The target is a ParB/RepB/Spo0J family partition protein from Desulfobacula sp.

Target sequence: MPLTDHKNHPYSFCRIDIDKIDPSSFQSRRYFDENSLRELGASIAADGLIEPIILRPQKNGRFELIAGERRLRAVREYTDMDDIQAKIVEVDDLKARRISNSENILRQDLSAIESIEATIKIIDVEMGKEPGYLTVGKTPLERVHKILSKLDSIRRSRERGSVVLETENDLSNKYVGQLESIFKNLPKPLKWQSFLLHDLVLLTDIPSKVQKASVKHSLNKAQTKALAQLEQVSDKVFHDVTRKNYIPQTPSWFSII

Starting minibinder sequence: SLDEEKLKKILAEIEKIYEEFIEWRKSIDDGGKSPETRREETEEFKDKLLDALVKLIKVLDAR

Here is the predicted structure of the unmutated complex.
Amino acid sequence: MPLTDHKNHPYSFCRIDIDKIDPSSFQSRRYFDENSLRELGASIAADGLIEPIILRPQKNGRFELIAGERRLRAVREYTDMDDIQAKIVEVDDLKARRISNSENILRQDLSAIESIEATIKIIDVEMGKEPGYLTVGKTPLERVHKILSKLDSIRRSRERGSVVLETENDLSNKYVGQLESIFKNLPKPLKWQSFLLHDLVLLTDIPSKVQKASVKHSLNKAQTKALAQLEQVSDKVFHDVTRKNYIPQTPSWFSII
Amino acid sequence: SLDEEKLKKILAEIEKIYEEFIEWRKSIDDGGKSPETRREETEEFKDKLLDALVKLIKVLDAR
């Protein structure tokens, strides 16, 4: 028996030849960053597609894409796959538009903060297999940040030609190979230096209030950084206005945008 | 367009929050509120502004 979704529309799951999938007739073209698509493609090829794309049948044995354009492009352009996991729904144009909009609204991706926290936990568990690792700090964030920061410092010292202590060489030898393996096998593979410099800073350098807002509103990394910059300017303005000798005037908020 | 109207509304909201804070600052010069109460009221303005800034960021990203 076919499964039904939330709105009593019957559907079926199957793998569909990507050559038989036509673009949406009711959505404009969307730009996707090529590096982002390449990373997604690698993830799908390694781990499979967690959420199927949504299609509706057409008369000529073909299917129209309702949702999942980014996933379909990643498969077509950056994998060797010939087919893709799909949820097939038999719906008219109005219902197809509603499903597409609901899919976009109801997708509950982790915020950037939550994704980074989950990644830290994975790294911390794997690093915990090394003797003495758990004494590095009290929390997963503290331990991961200290190790990566120290390894980055050692790497920079080597690049400058500075003396690297034998204890520092021992630390590097103990952790670098393990870290490279861990990061290569993450759900979203990346280099540990990139994670330190571009991701961890959202937890270590941004005020807790901004982090909480980022989680509450499911902000991505760029949005979280933008909010932090705006909040920093805002805090300075609030501080200046509360000073004993402040002379009230209207600041130009719009020049920052 | 609809995006331009959303942007205008959000910028007006930010401006209003800021004007209300300035008026609040003028009102406390006469005294009467504890330092703790002043800090609490300041944080309320900051929270309102933070929420409005999130709305602004989302509208700019949708463009």

All structures and changes in binding described here come from computation, not experiment.

## Trial 1: positions 25 and 41

The binder with methionine in place of Arg25 and arginine in place of Glu41 scores level with the starting design, which remains the current lead. Arg25, on the first helix, hydrogen-bonds to the target's backbone at Val241, Arg243 and Lys244, whereas methionine simply rests against target Thr242. Neither residue at position 41 makes steady contact, and the lost hydrogen bonds appear dispensable in this pairing.

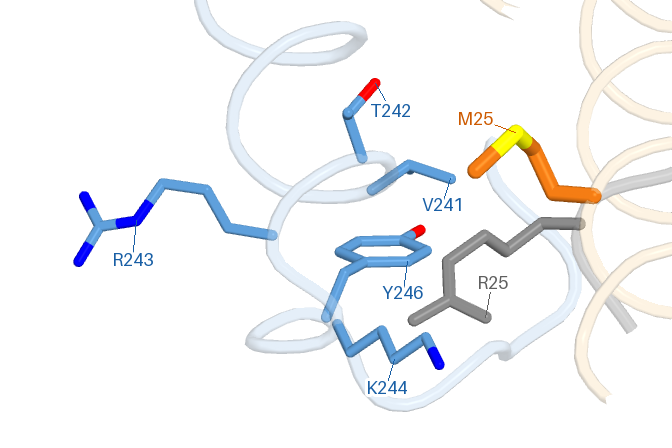
Methionine (orange) in place of Arg25 (gray), with target residues Val241 to Lys244 and Tyr246 (blue). Here and below, any dashes link polar atoms that lie close in one sampled model; some don't hold up in repeat predictions, and the text doesn't count them.

## Trial 2: position 57

Asparagine in place of Ile57 is strongly disfavored by the calculation. The isoleucine, on the binder's second helix, nestles among target Gln223, Ala226, Leu227 and Leu230. The mutant cannot be placed reliably, but a polar amide probably suits this largely nonpolar patch poorly.

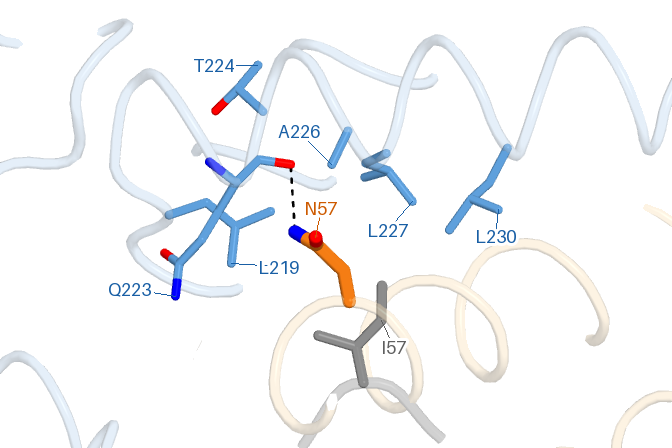
Asparagine in place of Ile57, near target Gln223, Ala226, Leu227 and Leu230.

## Trial 3: position 51

With glutamate in place of Asp51, the design is expected to be a stronger binder and becomes the current lead. Aspartate only grazes target Lys216 and His217 from the second helix. Glutamate forms a salt bridge with the lysine and a hydrogen bond with the histidine, suggesting that one extra methylene brings the same charge within reach. Binder Leu53 also gains contact with target Trp253.

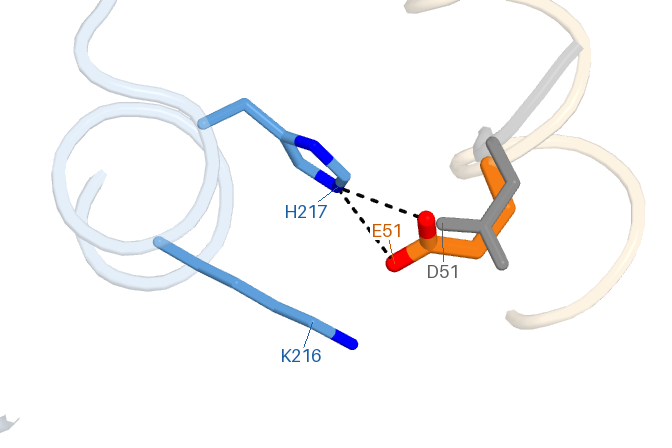
Glutamate in place of Asp51, beside target Lys216 and His217.

## Trial 4: position 11

Alanine in place of Leu11 is predicted to be harmless, but is not retained. This first-helix leucine merely brushes target Ile257, so there is probably little to lose when alanine makes no steady contact.

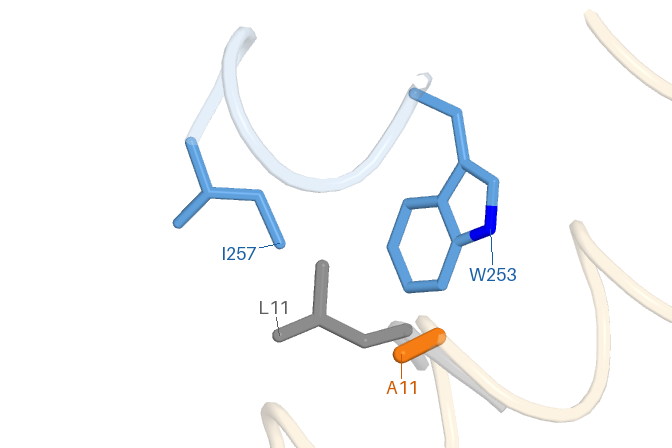
Alanine in place of Leu11, with target Trp253 and Ile257.

## Trial 5: position 56

Glutamate in place of Leu56 scores far below the current lead. The leucine, on the second helix, hardly reaches target Ile257, and the mutant has no dependable bound model, so the contacts do not explain the loss. A charge here might disturb packing between the binder's own helices.

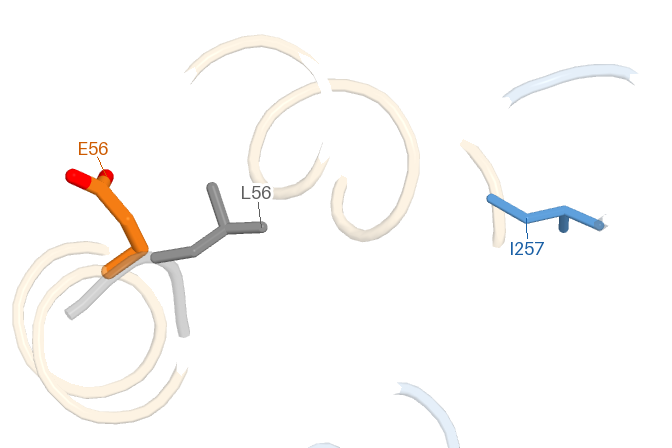
Glutamate in place of Leu56, near target Ile257.

## Trial 6: position 57

Phenylalanine in place of Ile57 is predicted to be very harmful. How the mutant would sit on the target is uncertain. Since phenylalanine is also nonpolar, hydrophobicity alone seems insufficient, and the ring may be too bulky for the space beside target Ala226 and Leu227.

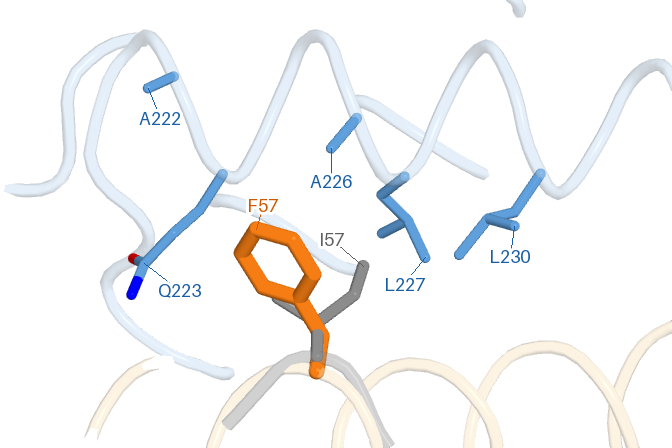
Phenylalanine in place of Ile57, with target Gln223, Ala226, Leu227 and Leu230.

## Trial 7: position 21

Tryptophan in place of Phe21 is expected to give a weaker binder. From the first helix, phenylalanine lies against target Phe238, Val241 and Thr242, while tryptophan keeps only the first two. Binder Lys58 also loses its hydrogen bond to the backbone of target His217, so the larger ring may shift how the binder sits.

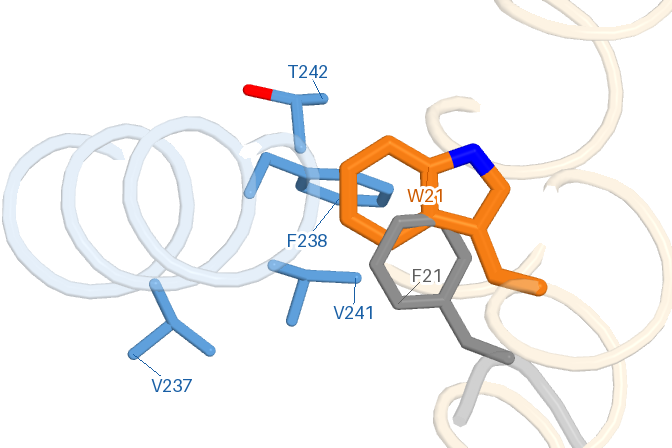
Tryptophan in place of Phe21, beside target Phe238, Val241 and Thr242.

## Trial 8: position 49

Isoleucine in place of Leu49 is favored by the calculation and joins Glu51 in the current lead. Both isomers touch target Phe238 from the second helix, and the differences lie elsewhere. Binder Tyr18 gains a hydrogen bond to target Ser234 and binder Ile22 reaches target Tyr246, while binder Phe21 loses target Thr242. Branching nearer the backbone may subtly reseat the first helix.

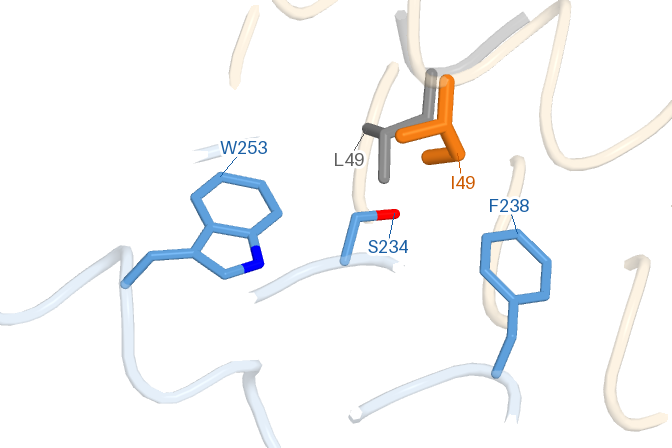
Isoleucine in place of Leu49, with target Ser234, Phe238 and Trp253.

## Trial 9: positions 7 and 51

Together, tyrosine in place of Leu7 and methionine in place of Glu51 score below the current lead. Position 7, on the first helix, touches target Ile257 either way. Methionine leans on target His217 but gives up both the hydrogen bond to it and the salt bridge to target Lys216. That loss is a plausible cause, although the two mutations are not separated.

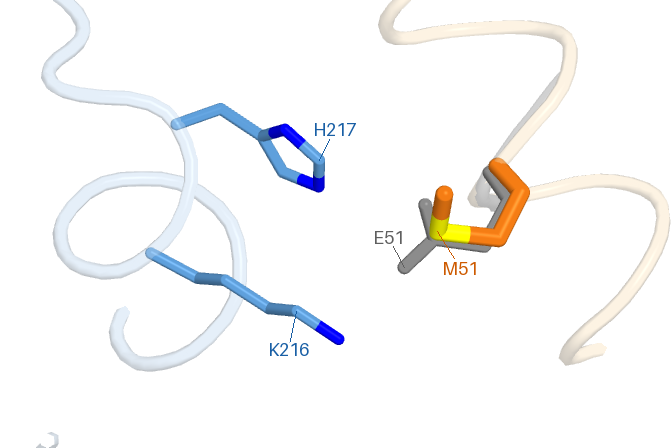
Methionine in place of Glu51, beside target Lys216 and His217.

## Trial 10: positions 18 and 29

The combination of phenylalanine in place of Tyr18 and arginine in place of Asp29 is predicted to be helpful, and both first-helix mutations enter the current lead. Phe18 keeps the ring's contacts with target Ser234, Val237, Phe238 and Trp253, losing the hydrogen bond to Ser234 and the contact with target Pro251. Position 29 has no steady partner before or after. Removing a hydroxyl from mostly nonpolar surroundings may help, as may the change in charge, but neither mutation can be credited alone.

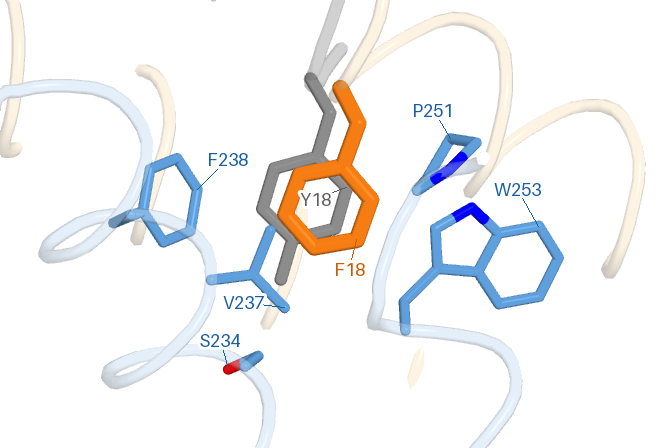
Phenylalanine in place of Tyr18, among target Ser234, Val237, Phe238, Pro251 and Trp253.

## Trial 11: position 51

Lysine in place of Glu51 is disfavored by the calculation. The links to target Lys216 and His217 disappear, and lysine finds no lasting replacement. This supports the inference that the site prefers a negative charge with enough reach.

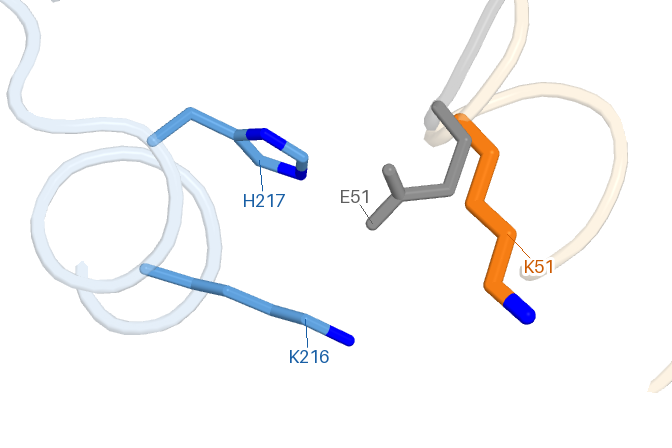
Lysine in place of Glu51, with target Lys216 and His217.

## Trial 12: position 57

Valine in place of Ile57 scores about the same as the current lead, which stands. Valine retains target Gln223, Ala226 and Leu227 but loses Leu230, which binder Leu56 now touches. Unlike asparagine or phenylalanine, a compact aliphatic side chain apparently preserves the fit.

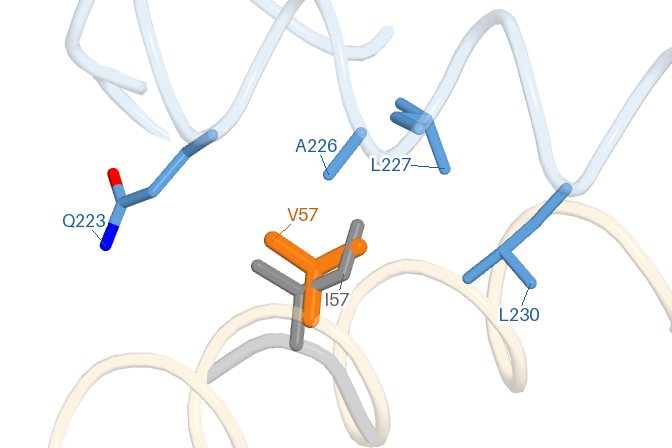
Valine in place of Ile57, among target Gln223, Ala226, Leu227 and Leu230.

## Trial 13: position 22

Phenylalanine in place of Ile22 is predicted to be neutral and is not carried forward. The ring keeps this first-helix position against target Val241 and extends to target Pro248, but the added contact seems to be worth little.

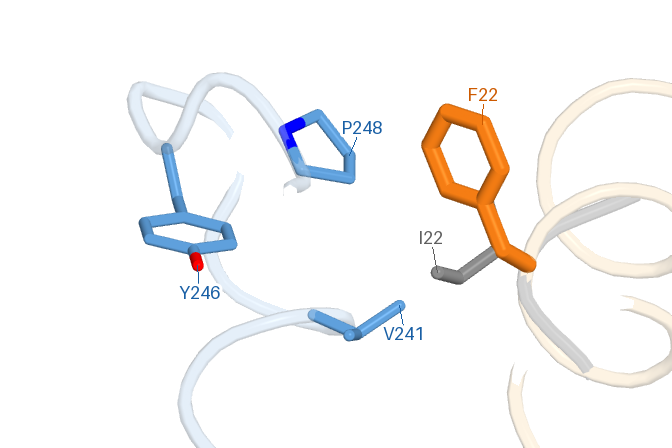
Phenylalanine in place of Ile22, near target Val241, Tyr246 and Pro248.

## Trial 14: position 50

With isoleucine in place of Leu50, expected binding is essentially unchanged, and the current lead keeps its leucine. This second-helix position still meets target Lys209 and Glu231 but loses Ala213 and Leu227. Binder Leu53 picks up the contact with Leu227, which may compensate.

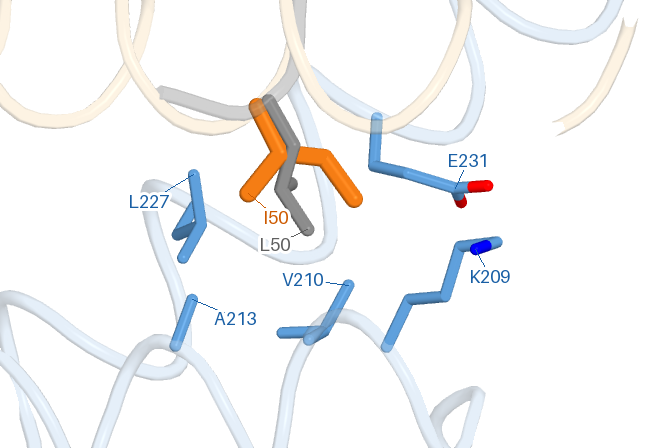
Isoleucine in place of Leu50, with target Lys209, Ala213, Leu227 and Glu231.

## Trial 15: position 21

Leucine in place of Phe21 is predicted to be harmful. It touches the same target residues, Phe238, Val241 and Thr242, so lost partners do not account for the result. Taken with the tryptophan trial, this suggests that the size and flat shape of a phenyl ring matter.

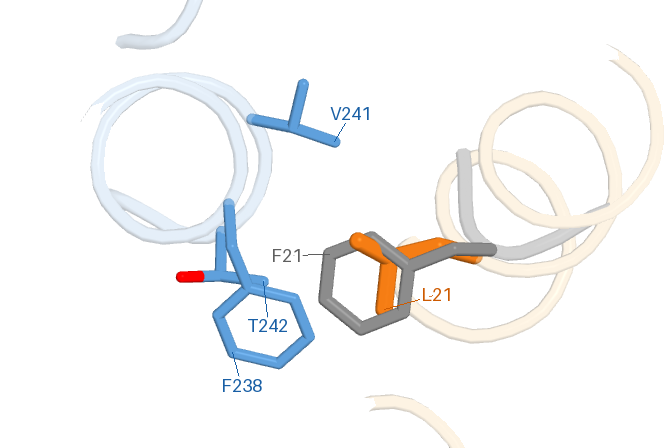
Leucine in place of Phe21, beside target Phe238, Val241 and Thr242.

## Trial 16: positions 21 and 49

A design with alanine in place of Phe21 and tryptophan in place of Ile49 is expected to be a much weaker binder. Alanine retains only target Phe238, while tryptophan leaves that residue for target Ser234 and Trp253, hydrogen-bonding to the serine. Binder Phe18 loses all three of these partners and moves to target Val241 and Pro251. A gap at position 21 and crowding at position 49 could both contribute.

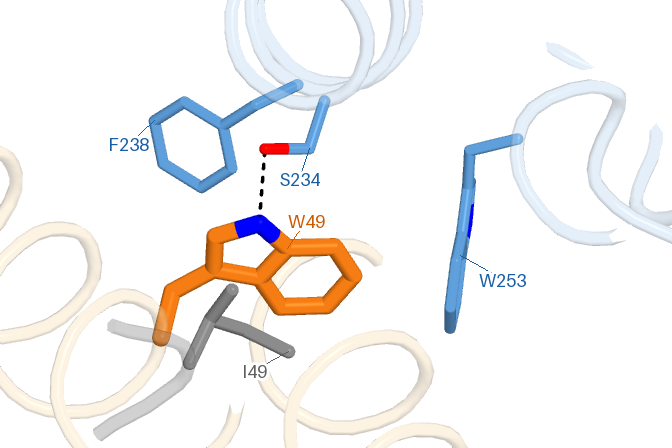
Tryptophan in place of Ile49, with target Ser234, Phe238 and Trp253.

## The final design and the target's preferences

The best design carries Phe18, Arg29, Ile49 and Glu51. It scores far above the starting design, and its interface is predicted with confidence.

Final sequence: SLDEEKLKKILAEIEKIFEEFIEWRKSIRDGGKSPETRREETEEFKDKILEALVKLIKVLDAR

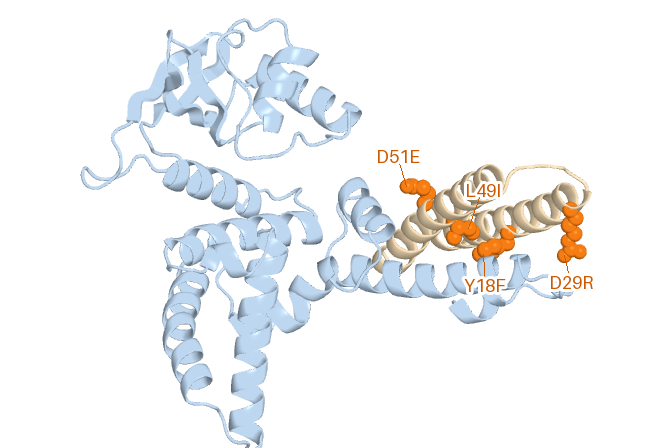
The final complex, with the target pale blue, the binder pale orange and side chains that differ from the start as orange spheres.

The predictions favor a nonpolar face spanning both binder helices. Binder Phe18, Phe21, Phe45 and Ile49 gather around target Phe238, with phenylalanine preferred to leucine or tryptophan at position 21 and isoleucine preferred to leucine at 49. Binder Leu50, Leu53, Val54 and Ile57 cover the patch around target Leu227 and Leu230, where position 57 suits isoleucine or valine. Alongside, glutamate is the best residue tried at position 51 for engaging target Lys216 and His217.

Binder positions 11, 22, 25, 41 and 50 tolerate the mutations tried, while Phe18 and Arg29 are supported only as a pair. The calculations argue against a polar or bulky residue at 57, a negative charge at 56, a positive charge at 51, and shrinking position 21 while enlarging 49.